# Substitutions in a nanobody designed against an HTH marR-type domain-containing protein

Target, an HTH marR-type domain-containing protein from Bacillales: MNDENTVAHKLMIALRQLHRAQWQRSSEGNKPSEMTLMLSIGRHMKFKKEGPKVSEISRYLGLTPPTVTQLINSLEAKSMVERQADPTDRRVVRVLLTEQGKAVTRRAMVHRDASLQKLVEYLGEEESNQLADLLLKVHQFAQENPPPDLDRLQMNGDEKLD

Starting nanobody binder, numbered sequentially along the chain: QVQLVESGGGLVQAGGSLRLSCAASGSNSFFDSMGWYRQAPGKQRELVAVIDYLFPAFYADSVEGRSTISSDNAKNTVYLQLSSLKPEDTAVYYCNAQSTLYWGGTEELDYWGQGTQVTVSS

All structures and outcomes were computed rather than measured, and real binding may differ.

## Asp52Asn and Gly104Phe

With Asp52Asn in CDR2 and Gly104Phe in CDR3, the predicted hold on the target was far looser than for the starting binder, the initial working design. Asp52 had formed a salt bridge with target Arg43, while Gly104 only grazed target Val110. The mutant could not be placed reliably. Either the lost charge or the added bulk may have been responsible.

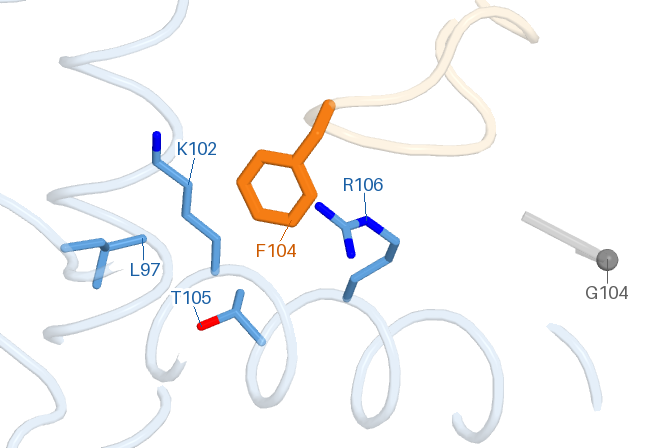
Gly104Phe overlaid on the earlier pose near target Lys102, Thr105 and Arg106, with the old residue gray, the new one orange and target residues blue. These views use one predicted model apiece and draw its polar contacts as dashes; the description keeps to bonds found in a majority of the models.

## Phe58Tyr and Tyr102Val

Phe58Tyr in CDR2 and Tyr102Val in CDR3 impaired predicted binding. Phe58 had rested against target His44, Phe47 and Tyr60. Tyr102 had covered target Met109, Val110 and Asp113, with a backbone hydrogen bond to Asp113. Valine offers much less packing surface, but no dependable pose emerged to show which substitution mattered.

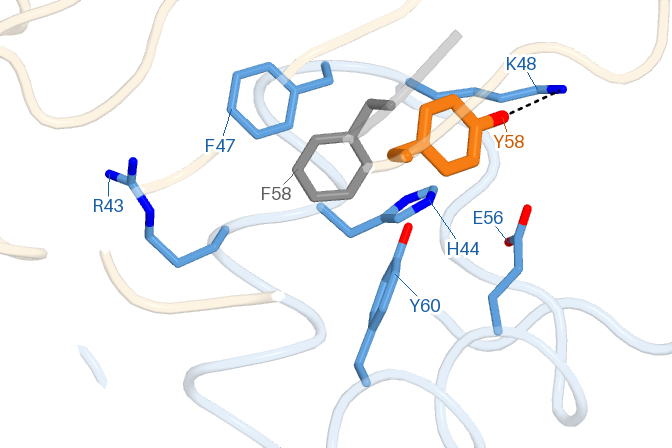
Phe58Tyr among target His44, Phe47, Lys48 and Tyr60.

## Phe58Tyr and Tyr102Asp

Carrying Phe58Tyr and Tyr102Asp, the modelled complex appeared less stable than with the working design. Its pose was again uncertain. Aspartate removed the ring at binder position 102 and may have brought a negative charge near target Asp113, although its effect could not be separated from that of Phe58Tyr.

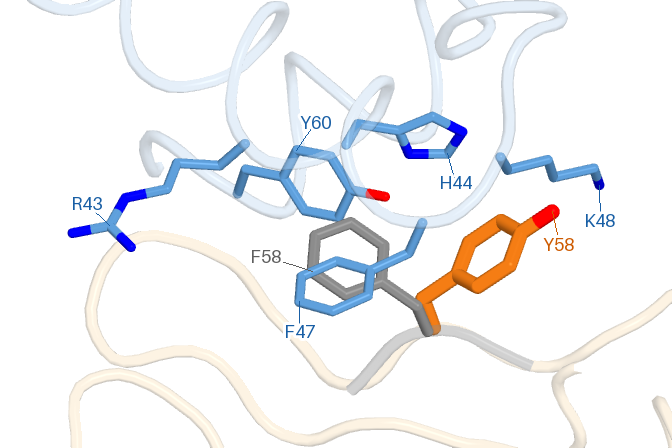
Phe58Tyr overlaid on the earlier pose beside target His44, Phe47 and Tyr60.

## Trp103Val

When Trp103Val was applied in CDR3, predicted binding went up. Tryptophan had lain against target Asp113 and Gln117. Valine kept only the Asp113 contact, and binder Thr106 gained a hydrogen bond to target Arg106. The smaller side chain may have let the loop settle more favorably against this helix. This mutant became the working design.

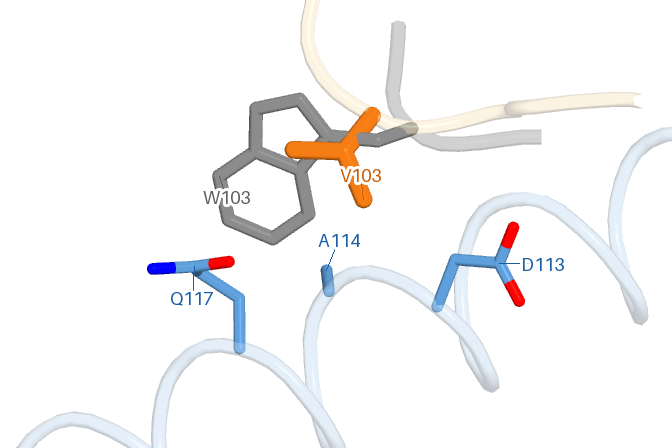
Trp103Val beside target Asp113, Ala114 and Gln117.

## Tyr102Phe

Predicted binding with Tyr102Phe worsened. Phenylalanine still met target Met109 but lost the packing on Val110 and Asp113 and the backbone hydrogen bond. Binder Val103 also left target Asp113, binder Leu54 left target Leu39, and binder Phe55 exchanged target Tyr60 for Leu61. Since only a hydroxyl had been removed, that group probably helped seat the ring and, indirectly, the backbone.

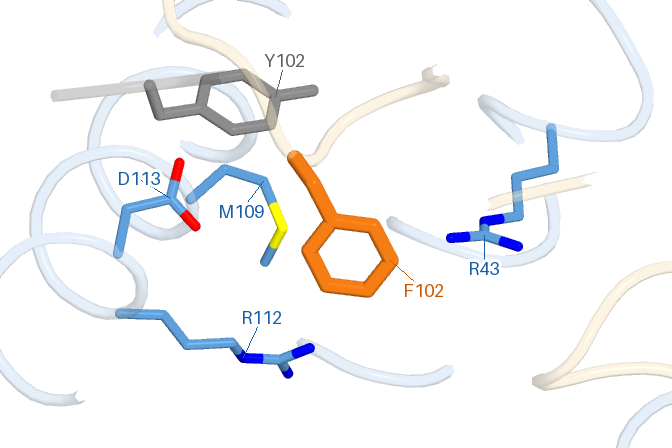
Tyr102Phe near target Met109, Arg112 and Asp113, with the old binder overlaid on the new pose.

## Tyr53Asp and Tyr102Gly

The mutant with Tyr53Asp in CDR2 and Tyr102Gly was predicted to bind worse than the working design. Asp53 replaced tyrosine's packing on target Arg43 with a salt bridge, and binder Glu108 paired with target Lys46. Gly102, however, made no lasting contact, and binder Thr106 lost its bond to target Arg106. The new charge pairs apparently did not compensate for the missing rings.

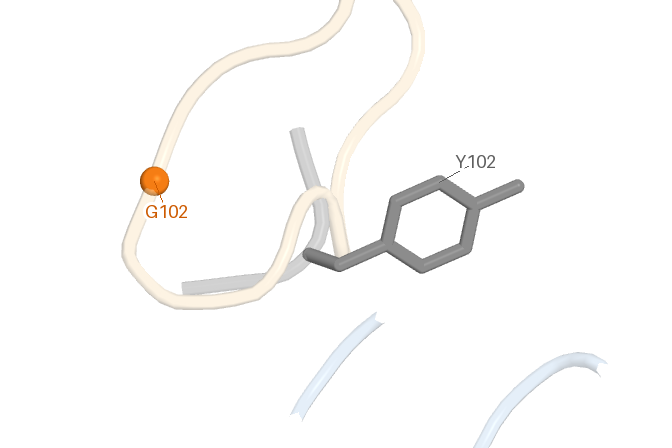
Tyr102Gly, with the old binder overlaid on the new pose and no target residue close enough to draw.

## Phe55Thr and Tyr102Phe

Phe55Thr in CDR2, combined with Tyr102Phe, greatly loosened the predicted hold. Phe55 had packed against target Arg43, Phe47 and Tyr60. In the shifted pose, Thr55 reached only target Ser40 and Phe102 had no persistent partner. The decline exceeded that with Tyr102Phe alone, suggesting that the large ring at position 55 also supported the interface.

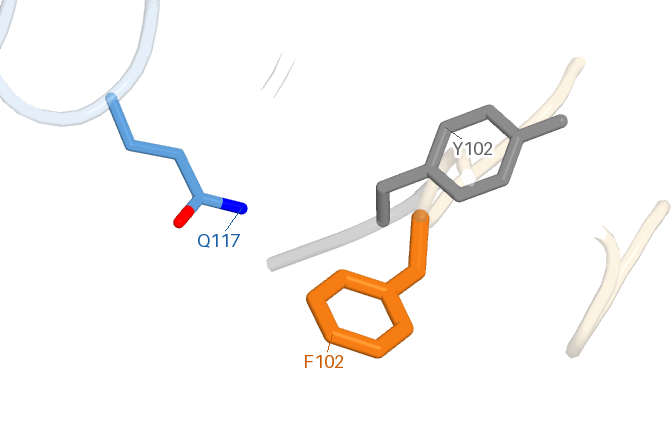
Tyr102Phe near target Gln117, with the old binder overlaid on the new pose.

## Asp32Tyr and Tyr102Leu

Asp32Tyr in CDR1 and Tyr102Leu led to an impairment of predicted binding. Asp32 had lightly touched target Arg43, whereas Tyr32 found no stable contact. Leu102 only brushed target Met109 and Val110, suggesting that hydrophobicity alone could not replace tyrosine. The binder moved, bringing its Tyr53 onto target Leu136 but taking its Leu54 and Val103 off target Leu39 and Asp113.

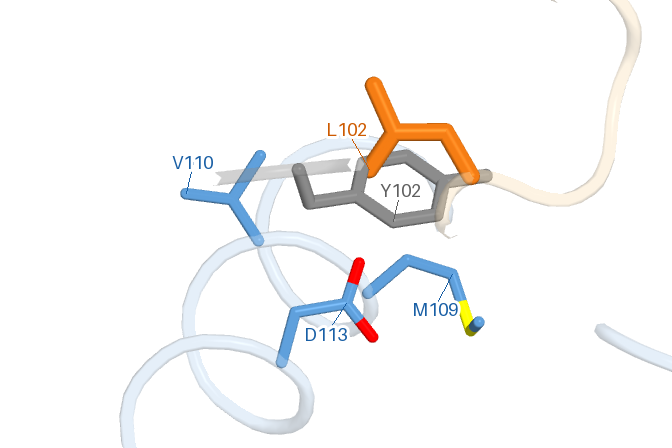
Tyr102Leu beside target Met109, Val110 and Asp113, with the old binder overlaid on the new pose.

## Tyr53Met and Phe55Pro

With Tyr53Met and Phe55Pro, the computed complex appeared far less stable than with the working design. Both original rings had packed on target Arg43, and Phe55 also on target Phe47 and Tyr60. No reliable arrangement was found for the mutant. Losing both aromatic surfaces was a plausible cause, and proline may also have distorted CDR2.

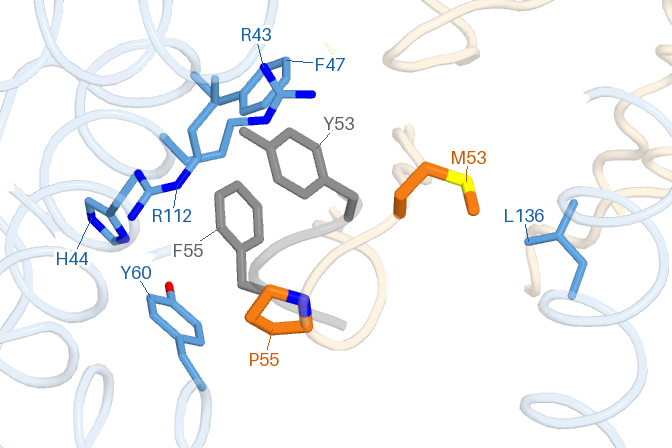
Tyr53Met and Phe55Pro near target Arg43, Phe47, Tyr60 and Leu136.

## Ser33Met and Phe55Ser

On introducing Ser33Met in CDR1 and Phe55Ser, expected binding went down. Met33 packed on target Arg43, which serine had only skimmed, but Ser55 kept just a faint contact with target Tyr60. The pose changed, and although binder Glu108 paired with target Lys46, the CDR3 hydrogen bonds to target Asp113 and Arg106 disappeared. Methionine's added packing seemed not to offset the loss of the Phe55 ring.

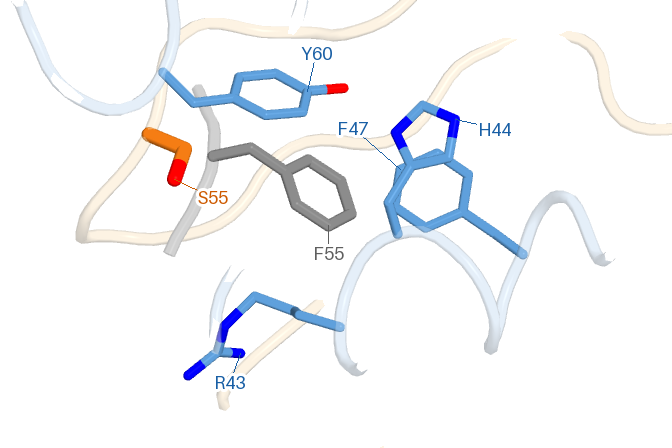
Phe55Ser beside target Arg43, His44, Phe47 and Tyr60.

## Val50Thr and Tyr53Trp

Predicted binding with Val50Thr and Tyr53Trp, both in CDR2, worsened sharply. Thr50 retained valine's contact with target Phe47, but Trp53 lay on target Leu136 instead of Arg43. The displaced binder lost packing on target Leu39 and Tyr60 and the backbone bond to target Asp113. Its Glu108 paired with target Lys46, but its Asp61 approached the like-charged target Glu56. The larger ring may have driven the movement, though it was not tested alone.

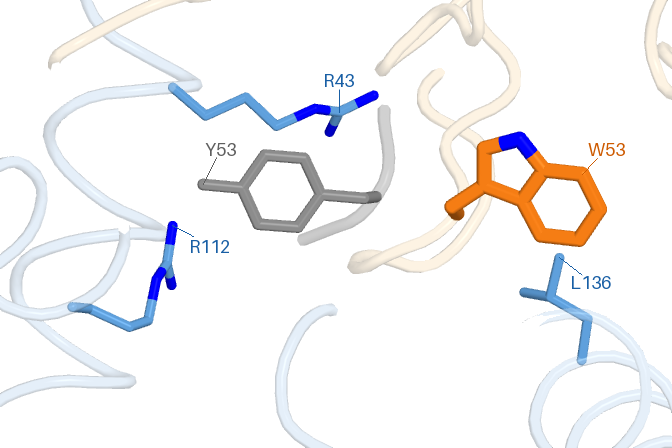
Tyr53Trp near target Arg43, Arg112 and Leu136.

## Asp32Thr and Glu108Asp

The mutant combining Asp32Thr with Glu108Asp in CDR3 was judged a weaker predicted binder than the working design. Thr32 hydrogen-bonded to target Arg43, and Asp108 formed salt bridges with target Arg43 and Lys46, where glutamate had made no regular contact. However, binder Leu54, Gln98 and Tyr102 lost their respective contacts with target Leu39, Lys46 and Met109. The polar gains may have come at the expense of the overall fit.

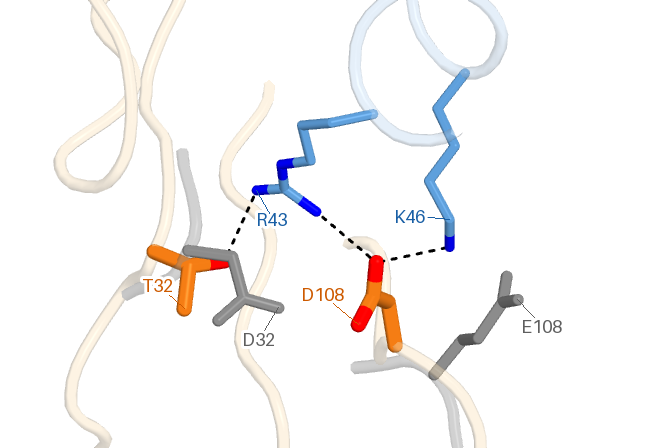
Asp32Thr and Glu108Asp beside target Arg43 and Lys46.

## Phe58Tyr and Gly104Thr

Phe58Tyr together with Gly104Thr tightened the predicted hold. Tyr58 kept phenylalanine's packing on target His44 and Lys48 but not Phe47, and neither glycine nor threonine at position 104 engaged the target consistently. Binder Asp32, Ser33 and Phe55 gained packing on target Arg43, Phe47 and His44, respectively, while binder Gln98 lost its bond to target Lys46.

The benefit seemed indirect and could not be assigned to either substitution. It did suggest that the earlier Phe58Tyr mutants had suffered mainly from losing Tyr102. This mutant became the working design.

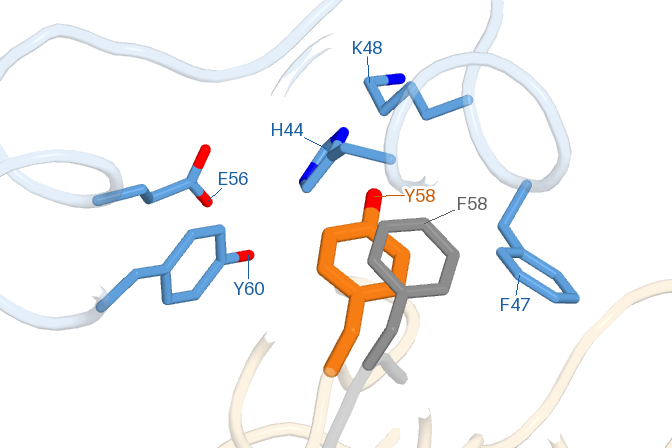
Phe58Tyr among target His44, Phe47, Lys48, Glu56 and Tyr60.

## Asp32Tyr and Leu54Asn

Asp32Tyr and Leu54Asn in CDR2 severely impaired predicted binding. Tyr32 still packed on target Arg43 but could not keep the salt bridge that Asp32 made in the working design. Leu54 had rested on target Leu39 and Arg43, whereas polar Asn54 held neither, probably suiting that greasy surface poorly. The pose shifted, and binder Phe30, Tyr53 and Gln98 parted from target Leu136, Arg112 and Phe47, respectively.

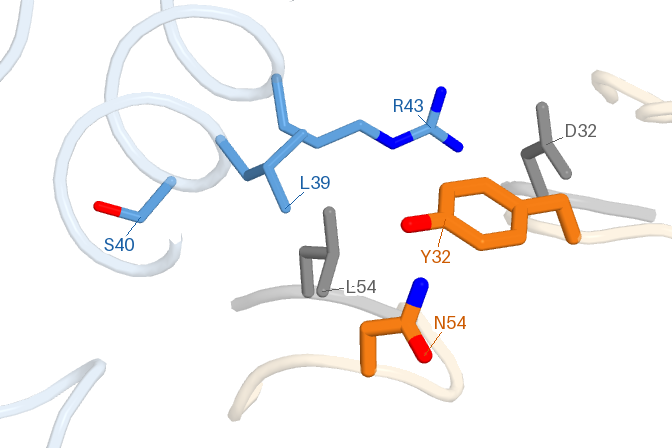
Asp32Tyr and Leu54Asn near target Leu39, Ser40 and Arg43.

## Ser33Thr and Leu54Tyr

Bearing Ser33Thr and Leu54Tyr, the modelled complex appeared much less stable than with the working design. Both new residues kept the earlier packing and added hydrogen bonds, Thr33 to target Arg43 and Tyr54 to target Arg112. Yet binder Tyr53 lost its own bond to that Arg112, and binder Phe55 left target Phe47 and Tyr60. The bulkier residues may have displaced their neighbors, although the contacts did not fully explain so large a decline.

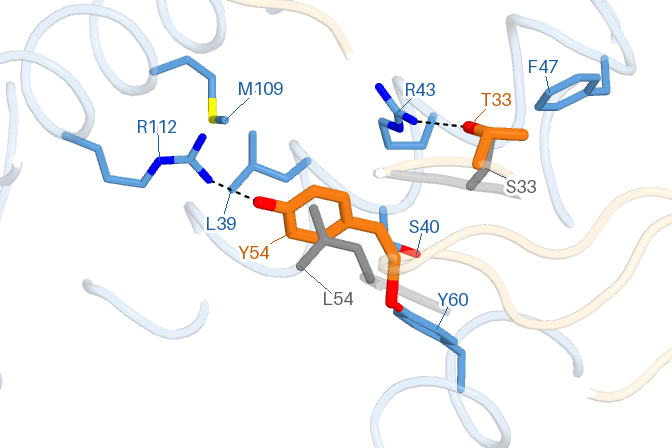
Ser33Thr and Leu54Tyr among target Leu39, Arg43, Phe47 and Arg112.

## Asp32Met and Ser33Asp

When Asp32Met and Ser33Asp were applied, predicted binding fell steeply. Asp33 took over the salt bridge to target Arg43 and still touched target Phe47, while Met32 made no sustained contact. The binder shifted, and its Tyr53, Leu54 and Phe55 lost target Arg112, Leu39 and Phe47, respectively. Moving the charge by one residue may have pulled CDR2 out of position.

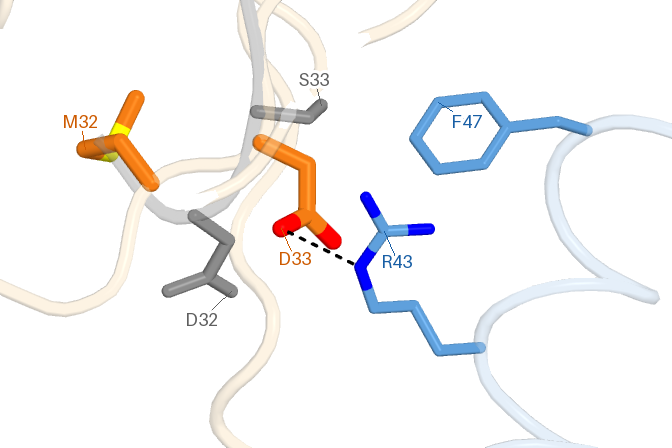
Asp32Met and Ser33Asp beside target Arg43 and Phe47.

## Pro56Asn and Thr106Asp

Predicted binding with Pro56Asn in CDR2 and Thr106Asp in CDR3 improved. Asn56 preserved proline's packing on target Tyr60, and Asp106 turned threonine's hydrogen bond with target Arg106 into a salt bridge. Binder Tyr58 gained target Phe47 and Tyr60, and binder Phe55 reached target His139. Binder Asp32 lost its hold on target Arg43, and binder Asp52 lost its packing there but kept a salt bridge. The new charge pair, a more flexible CDR2 or both may have helped. Both substitutions were retained.

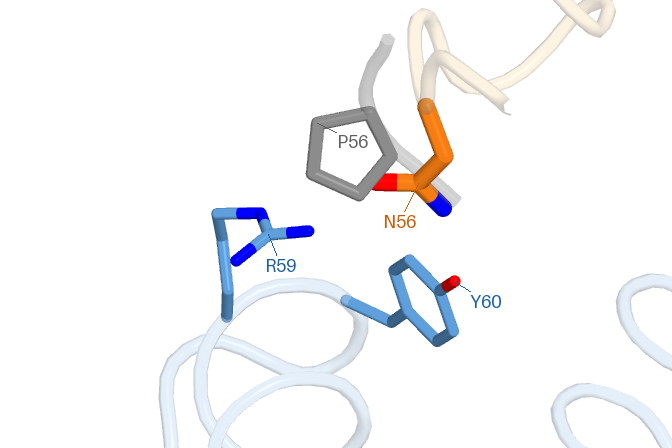
Pro56Asn beside target Arg59 and Tyr60.

## The final design and the target's preferences

The best design carried Pro56Asn, Phe58Tyr, Trp103Val, Gly104Thr and Thr106Asp. It had a confidently modelled interface and was predicted to bind far better than the starting binder.

Final sequence: QVQLVESGGGLVQAGGSLRLSCAASGSNSFFDSMGWYRQAPGKQRELVAVIDYLFNAYYADSVEGRSTISSDNAKNTVYLQLSSLKPEDTAVYYCNAQSTLYVTGDEELDYWGQGTQVTVSS

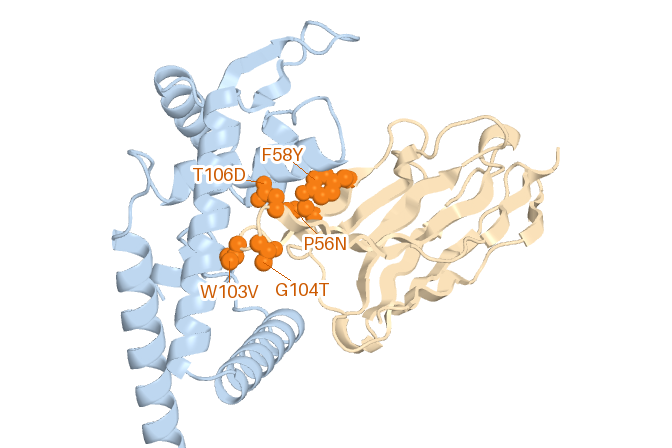
The final complex, with the target pale blue, the binder pale orange and the substituted side chains as orange spheres.

The predictions favored tyrosine at binder position 102, lying across target Met109, Val110 and Asp113. Every mutant lacking it fared worse, though only phenylalanine was tested alone. Beside it, compact valine was preferred to tryptophan at position 103.

The best models also covered target His44, Phe47 and Tyr60, with an aromatic residue at binder position 58 supported by Ser33, Val50 and Asn56. They kept phenylalanine at binder positions 30 and 55, finally against target Leu136 and His139. Acidic side chains at binder positions 52, 61 and 106 complemented target Arg43, Lys48 and Arg106, and binder Thr100 hydrogen-bonded to target Lys46.

On the evidence of paired substitutions, the predictions disfavored small residues at binder position 55 and replacement of binder Asp32, Asp52, Tyr53 or Leu54. Above all, they disfavored gaining salt bridges or hydrogen bonds at the cost of the packing that seated CDR2 and CDR3 together.